Student: The target is small ribosomal subunit protein uS17 from Flavobacteriales.

Target sequence: MSTRVLRKERIGIVSSNKMNKSVVISEVRKVKHPVYGKFVLKTKKYIAHDEKDECNEGDTVKIMETKPISKTKRWRIIEIIERAK

Starting minibinder sequence: GMSPRERRELRGLVALSKLFVRIYRRIAEIYAEEGPSAKNLREIRDNLETANEIEAVIKEHERMLQ

Predicted complex (target, then binder):
């Protein structure tokens, strides 16, 4: 193996699956407030490709950065870690 | 004071963040089940630390909702 894979992975929750083969993933991150200097929580959203159209709202998923499928779709589902409930 | 909309948004953020605390702790459990390699021990520590950091900020946000 001569090339190292440098693609980013994220863990998130499916917050919408209303689009064909696309899902919205929400992630909570701790960030430092640029003015206060205190830490706050921020929700980040990703649009990910779901090739099998198998993700449901509330599922915990792992997504991986991919070549842009569209202007807004730079991620894909690589694993469903846990189904909702 | 916080507007009703802002309070709703903060409550939603807190609820979602509590779910992420559980997710990170579960991921640490998965690495623990794989065994105590040097990589796995780092992953366990990192995921548990992330969970604890988020939980501490949740407590700050919950005070704002009091």
């Amino acid at each position: 193996m001569s090339t190292r894979v440098l693609r980013k992975e994220r863990i998130g929750i499916v917050s919408s699956n209303k689009m064909n083969k696309s899902v919205v993933i929400s992630e909570v991150r701790k960030v430092k407030h640029p003015v206060y200097g205190k830490f706050v929580l921020k929700t980040k959203k990703y649009i990910a490709h779901d090739e099998k159209d198998e993700c449901n709202e509330g599922d915990t998923v792992k997504i991986m950065e991919t070549k842009p499928i569209s202007k807004t779709k730079r991620w894909r589902i690589i694993e469903i870690i846990e189904r909702a409930k | 004071g916080m507007s009703p909309r802002e309070r709703r948004e903060l409550r939603g953020l807190v609820a979602l963040s509590k779910l992420f605390v559980r997710i990170y702790r579960r991921i640490a459990e998965i690495y623990a089940e794989e065994g105590p390699s040097a990589k796995n021990l780092r992953e366990i520590r990192d995921n548990l630390e992330t969970a604890n950091e988020i939980e501490a900020v949740i407590k700050e946000h919950e005070r704002m909702l009091q």

All structures and binding changes here are computed predictions, with no measurement to confirm them.

What happens when binder Leu16 goes to Phe and Ile27 to Val?

Tutor: Both sit on helix 1, Leu16 against target Val28 and Ile27 against target Ile11. The variant ranks far better and becomes the parent sequence. Phe16 covers target Ser26, Val28 and Thr43, while Val27 touches target Ile11 and Ile81. Binder Tyr31 and Glu43 also gain polar contacts with target Lys62. Broader packing probably helps, though neither mutation can be credited alone.

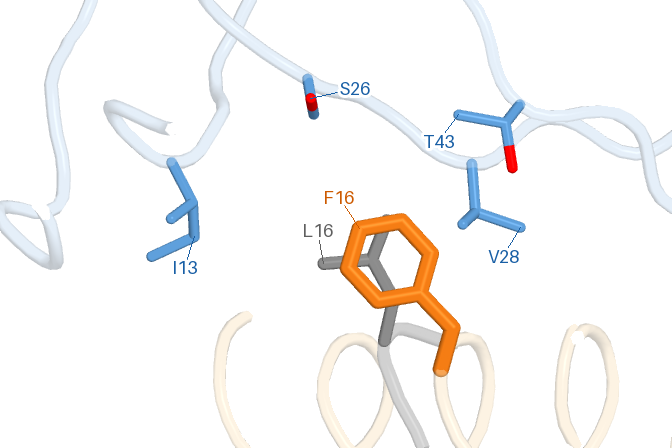
Leu16 to Phe near target Ser26, Val28 and Thr43, with the old side chain gray, the new one orange and target residues blue. These views use one predicted model apiece and draw its polar contacts as dashes; the text follows the consensus of the predictions, so the two can differ.

Student: What about Phe20 to Gln with Glu53 to Trp?

Tutor: Phe20, on helix 1, lies across target Gly12, Ile13, Ser26, Glu27 and Val28, and Glu53, on helix 2, touches target Lys30. This pair scores far below the parent sequence. The binder cannot be placed reliably, so its new contacts are unknown. Losing the broad aromatic contact is a plausible cause, but the bulky tryptophan could contribute.

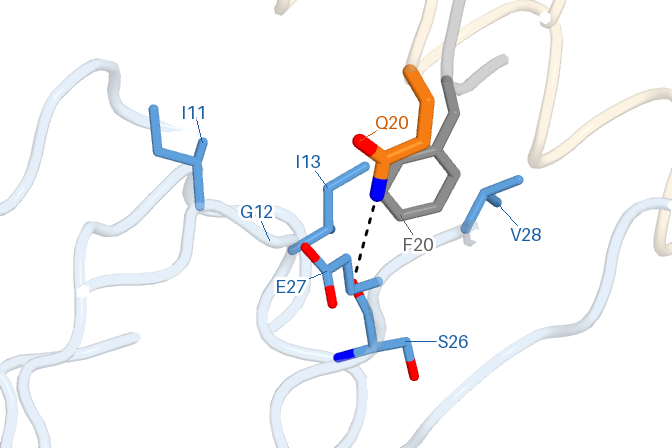
Phe20 to Gln, with target Gly12, Ile13, Glu27 and Val28.

Student: And Ile23 to Arg?

Tutor: Ile23, on helix 1, rests on target Ile13. The modelled interaction gets weaker. Arginine still touches that residue, and binder Ile54 gains target Val28, so the contacts do not readily explain the decline.

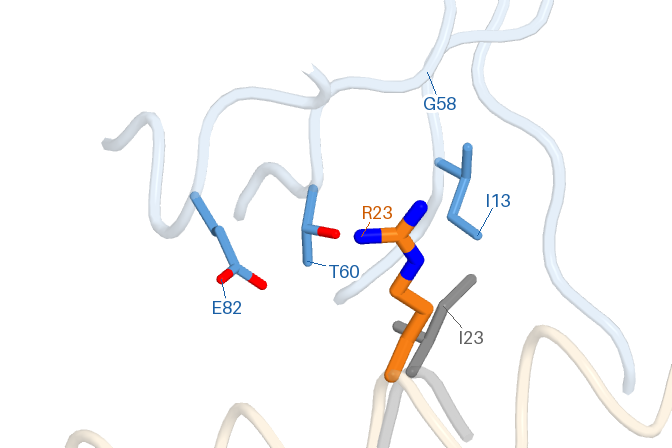
Ile23 to Arg, with target Ile13, Gly58 and Thr60.

Student: How does Ile23 to Tyr compare?

Tutor: It replaces the same contact with target Ile13 and is predicted to destabilize the complex greatly. No dependable binding arrangement emerges. Perhaps the rigid ring fits poorly where isoleucine sits.

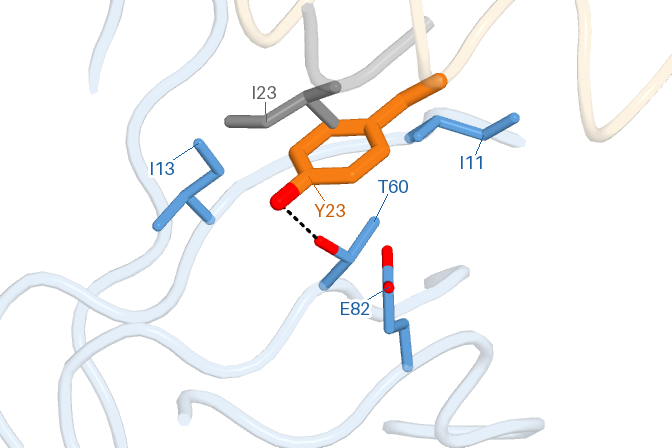
Ile23 to Tyr, near target Ile13 and Thr60.

Student: What do Ser17 to Thr and Ile58 to Arg do?

Tutor: Ser17, on helix 1, grazes target Val28 and Leu41, and Ile58, on helix 2, just reaches that leucine. The variant ranks far worse. Thr17 now presses against both target residues, while Arg58 stays peripheral. Crowding at 17 or a charge near this hydrophobic patch might be responsible.

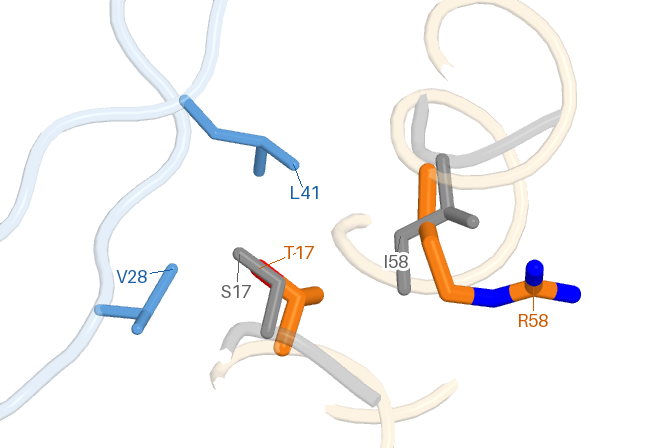
Ser17 to Thr and Ile58 to Arg, beside target Val28 and Leu41.

Student: Suppose we change Ala38 to Pro and His61 to Leu?

Tutor: Both belong to helix 2. Ala38 has no lasting target contact, whereas His61 lies against target Val40 and Leu41 and hydrogen-bonds to the Leu41 backbone. The combination is predicted to be damaging. Pro38 stays off the target, and Leu61 keeps only the packing on Leu41. The lost bond may matter, although proline could also disturb the helix.

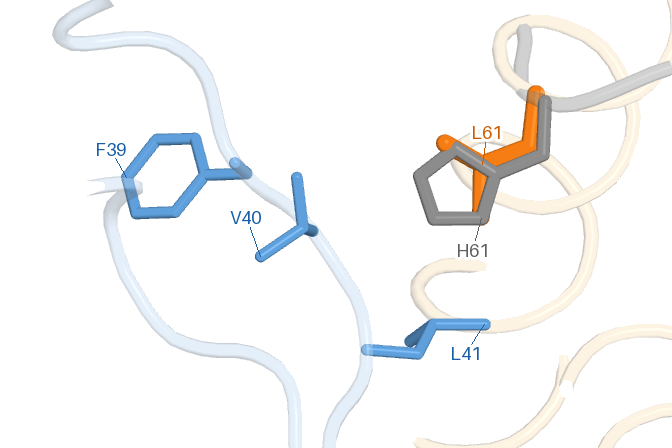
His61 to Leu, with target Phe39, Val40 and Leu41.

Student: And His61 to Leu paired with Arg42 to Thr?

Tutor: Arg42, also on helix 2, makes no consistent target contact, and His61 holds target Val40 and Leu41 as before. This variant scores below the parent sequence too. Thr42 adds no contact, and Leu61 again loses Val40 and the backbone bond. The shared mutation is the likely cause, since leucine's side chain cannot hydrogen-bond, though neither variant isolates it.

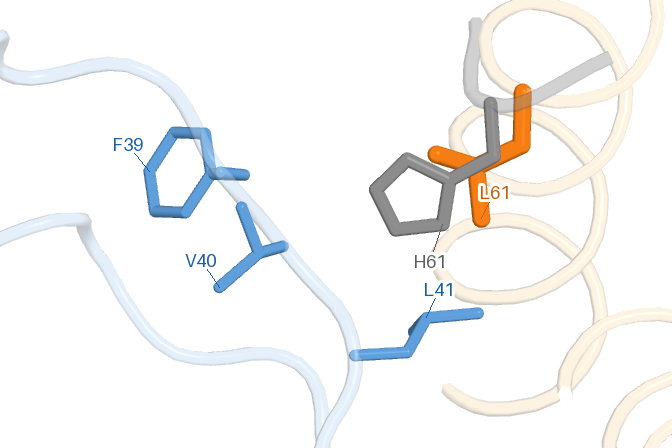
His61 to Leu, beside target Val40 and Leu41.

Student: What does Tyr24 to Leu do?

Tutor: Tyr24, on helix 1, leans on target Ile11. The modelled interaction gets much stronger, and Leu24 joins the parent sequence. Leucine itself only brushes Ile11, but binder Phe16 gains target Ile13, Phe20 gains target Ile11, and Ile23 gains target Thr60. Removing the large ring seems to let the rest of the helix settle against the target's strands.

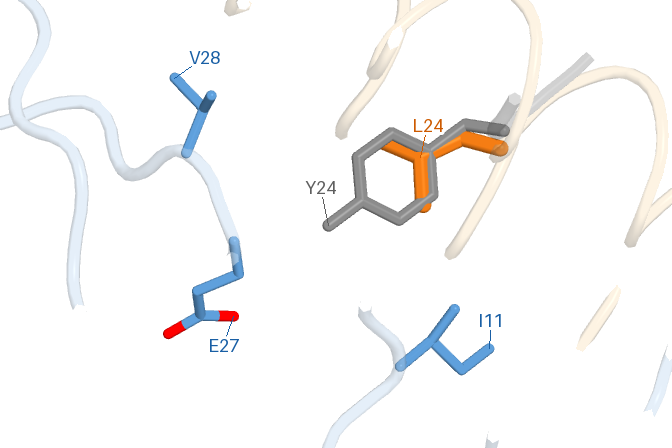
Tyr24 to Leu, with target Ile11, Glu27 and Val28.

Student: How about Leu24 to Met with Val27 to Ile?

Tutor: Leu24 skims target Ile11, and Val27 contacts target Ile11 and Ile81. The pair ranks far worse. Met24 sits more firmly on Ile11 and Ile27 adds target Thr60, yet binder Phe20 loses Ile11. The longer or larger side chains may gain their own contacts at the expense of the helix's overall fit.

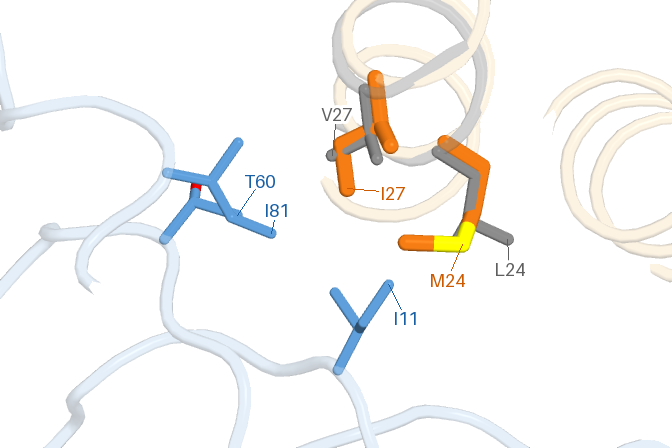
Val27 to Ile and Leu24 to Met, with target Ile11, Thr60 and Ile81.

Student: What follows from Arg26 to Gln?

Tutor: Arg26, on helix 1, lies against target Glu82 and forms a salt bridge with it. The mutation is predicted to be highly damaging, and the binder's placement becomes uncertain. Glutamine is shorter and neutral, so loss of the charge pair is the likely reason.

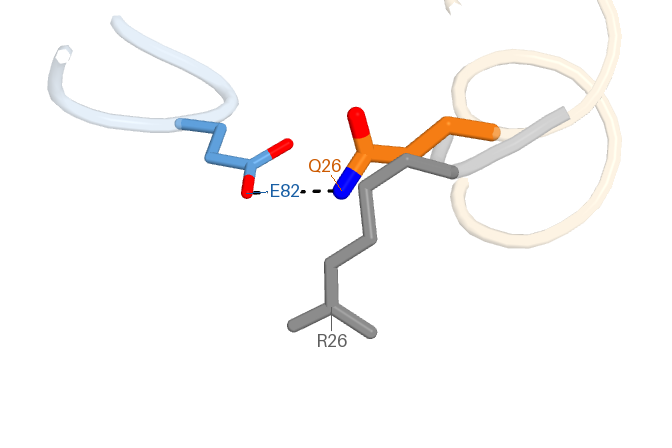
Arg26 to Gln, with target Glu82.

Student: And Phe16 to Ser together with Tyr31 to Glu?

Tutor: Phe16 covers target Ile13, Ser26, Val28 and Thr43. Further along helix 1, Tyr31 hydrogen-bonds to target Lys62 and Glu79. The variant scores far below the parent sequence. Ser16 hardly reaches Val28 and Thr43, and Glu31 has no stable partner on the target. Both the lost packing and the lost hydrogen bonds could contribute.

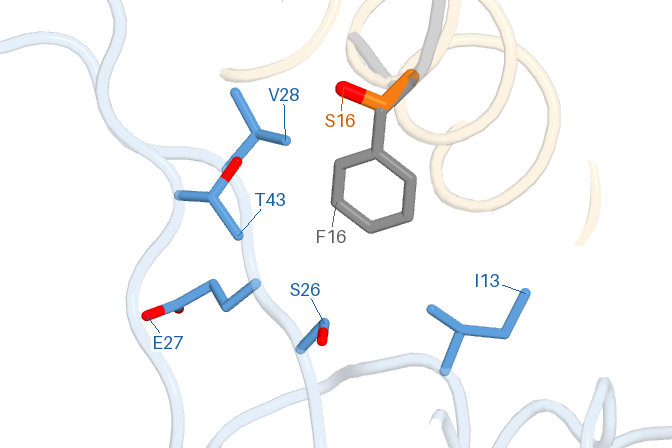
Phe16 to Ser, with target Ile13, Ser26, Val28 and Thr43.

Student: What about Leu24 to Pro and His61 to Asn?

Tutor: Leu24 lightly touches target Ile11, while His61 contacts target Val40 and bonds to the Leu41 backbone. These mutations are predicted to destabilize the complex severely, leaving no trustworthy picture of the contacts. Proline probably disrupts helix 1, and asparagine may be too short to replace histidine.

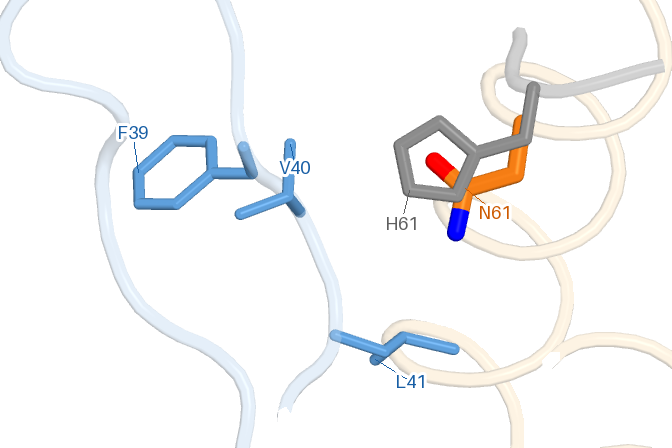
His61 to Asn, with target Phe39, Val40 and Leu41.

Student: How does Arg26 to His fare?

Tutor: Arg26 is the salt-bridge partner of target Glu82. With histidine, the design ranks far worse and has no well-defined position on the target. Histidine is shorter and mostly uncharged at neutral pH, which again suggests a need for arginine's reach and charge.

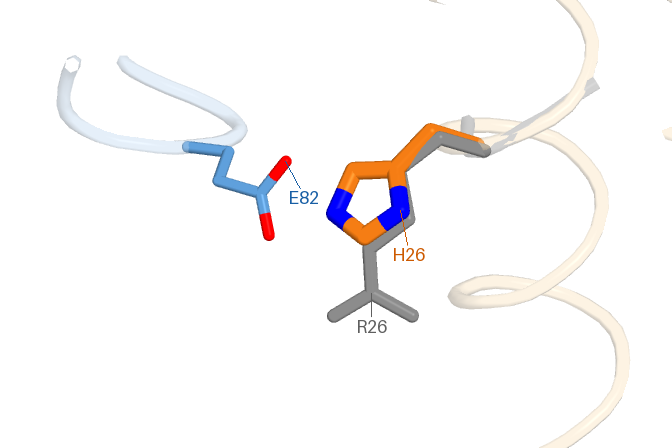
Arg26 to His near target Glu82, with the variant superimposed on the parent's pose.

Student: What if we combine Leu24 to Tyr with Ile54 to Leu?

Tutor: Leu24 grazes target Ile11, and Ile54, on helix 2, contacts target Val28 and Leu41. The modelled interaction gets much weaker. Leu54 loses Val28. Tyr24 leans on Ile11 again, and the contacts that binder Phe16, Phe20 and Ile23 gain with Leu24 disappear. That mirrors the single mutation at 24, so tyrosine probably explains much of the decline.

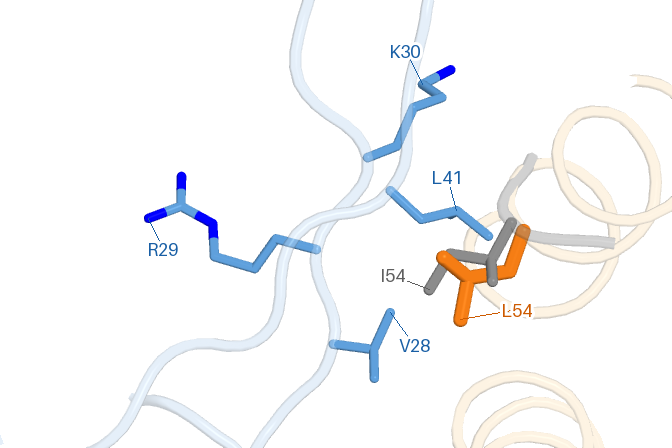
Ile54 to Leu, with target Val28, Lys30 and Leu41.

Student: And Leu13 to Phe with Arg26 to Leu?

Tutor: On the binder's first helix, Leu13 touches target Leu41 and Arg26 pairs with target Glu82. The variant scores far below the parent sequence, and no reliable arrangement is found. Leucine cannot form a salt bridge, which fits the other results at 26 and leaves the effect of Phe13 unknown.

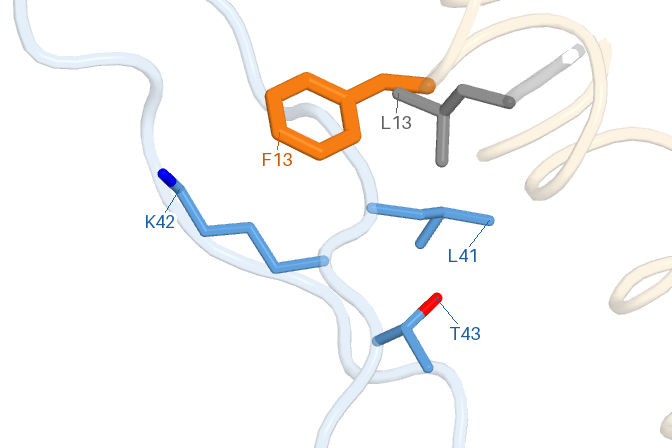
Leu13 to Phe, with target Leu41, Lys42 and Thr43.

Student: What happens with Ile23 to Arg and Tyr31 to Arg?

Tutor: Ile23 now rests on target Ile13 and Thr60, and Tyr31 hydrogen-bonds to target Lys62 and Glu79. The pair is predicted to be advantageous, and both mutations enter the parent sequence. Arg23 keeps Ile13 and hydrogen-bonds to Thr60 and the backbone of target Gly58. Arg31 forms a salt bridge with Glu79, though it sits near the positive Lys62.

Arg23 alone ranks worse in the earlier parent with Tyr24, where it lacks these bonds. Its value may therefore depend on its neighbours, or Arg31 may supply the gain.

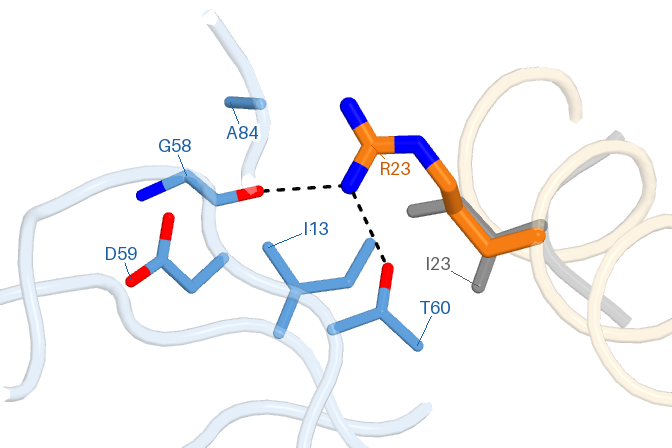
Ile23 to Arg, with target Ile13, Gly58 and Thr60.

Student: What about Phe20 to Lys?

Tutor: Phe20 spans target Ile13, Glu27 and Val28. Replacing it is predicted to destabilize the complex greatly. Lysine keeps Glu27 and Val28 and hydrogen-bonds to the backbone of target Ile11, but it loses Ile13, and binder Leu24 loses Ile11. The new bond apparently cannot make up for exchanging a hydrophobic ring for a charge.

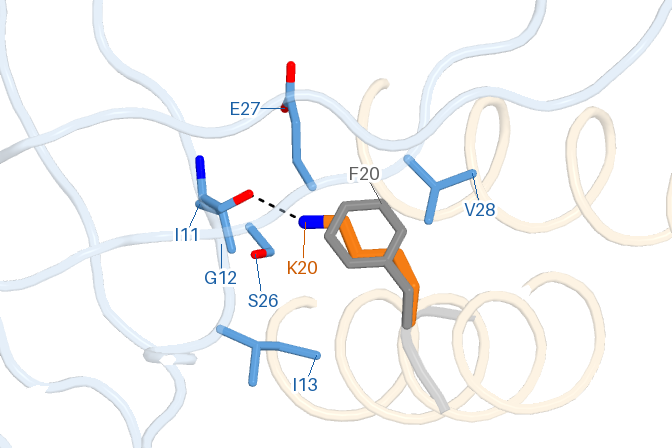
Phe20 to Lys, with target Ile11, Ile13, Glu27 and Val28.

Student: And Ser17 to Leu with Phe20 to Tyr?

Tutor: Ser17 now sits against target Val28, and Phe20 against target Ile13, Glu27 and Val28. This variant ranks far worse. Tyr20 keeps those contacts and bonds to the Val28 backbone, while Leu17 adds target Leu41. However, binder Leu13, Phe16 and Leu24 lose target Leu41, Ile13 and Ile11, respectively. Added bulk at either position may shift the helix.

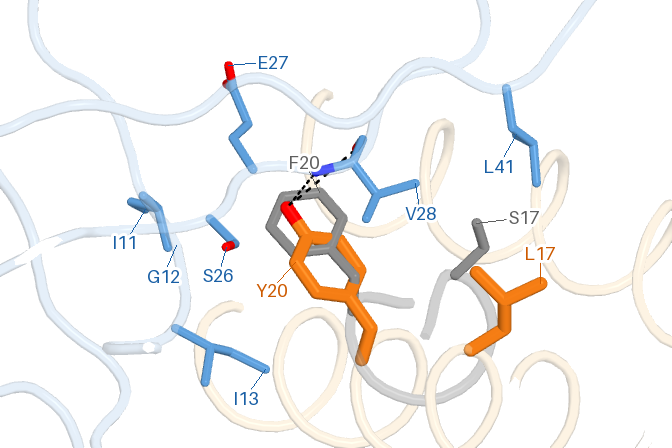
Phe20 to Tyr and Ser17 to Leu, with target Ile13, Glu27, Val28 and Leu41.

Student: How do Leu24 to Met and His61 to Tyr fare?

Tutor: Leu24 rests on target Ile11, and His61 contacts target Val40 and Leu41, bonding to the latter's backbone. The pair is predicted to be tolerated, ranking about level, and the parent sequence stays unchanged. Met24 keeps Ile11. Tyr61 loses Val40 but preserves the packing and hydrogen bond with Leu41, which may be what matters there. The result also hints that Ile27 is the costlier partner in the earlier Met24 variant, though the parents differ.

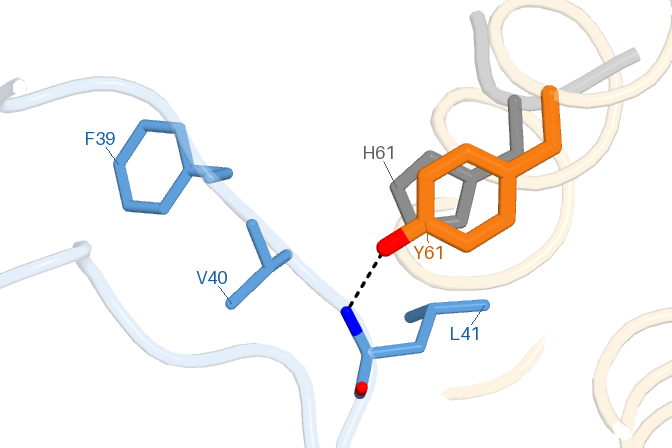
His61 to Tyr, with target Phe39, Val40 and Leu41.

Student: Which design ranks best overall?

Tutor: The one carrying Leu16 to Phe, Ile23 to Arg, Tyr24 to Leu, Ile27 to Val and Tyr31 to Arg. It scores far above the start, and its interface is predicted with confidence.

Its sequence: GMSPRERRELRGLVAFSKLFVRRLRRVAEIRAEEGPSAKNLREIRDNLETANEIEAVIKEHERMLQ

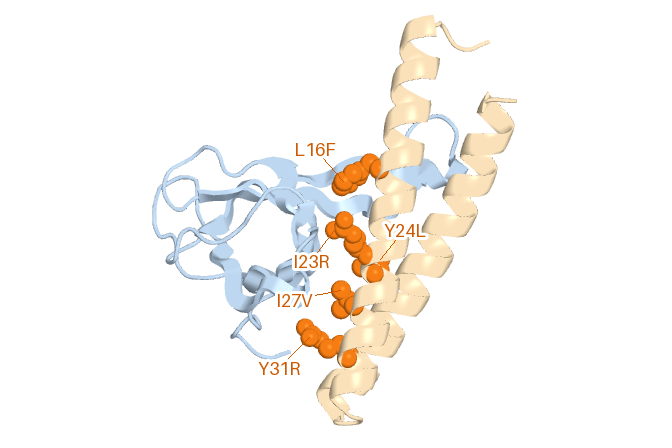
The whole final complex, with the target pale blue, the binder pale orange and side chains that differ from the start as orange spheres.

Student: So what does this target want from a binder?

Tutor: The predictions favor close hydrophobic packing on its strands. On helix 1, that means Phe16 and Phe20 over target Ile13 and Val28, with moderately sized Leu24 and Val27 near target Ile11 and a small Ser17. Binder Leu13, Ile54 and Val57 cover target Leu41.

Around that core, they favor Arg26 paired with target Glu82, and a side chain at 61, histidine or possibly tyrosine, that can hydrogen-bond to the target's Leu41 backbone. Arg23 and Arg31 are favored as a pair, the first reaching target Gly58 and Thr60, the second target Glu79.

They argue against lysine at 20, tyrosine at 23 or 24, and giving up the charge at 26. Less certainly, because the mutations come in pairs, they disfavor extra bulk at 17 or 27, serine at 16, leucine at 61 and proline within helix 1. A side chain that gains contacts of its own while its neighbours lose theirs often accompanies a worse prediction.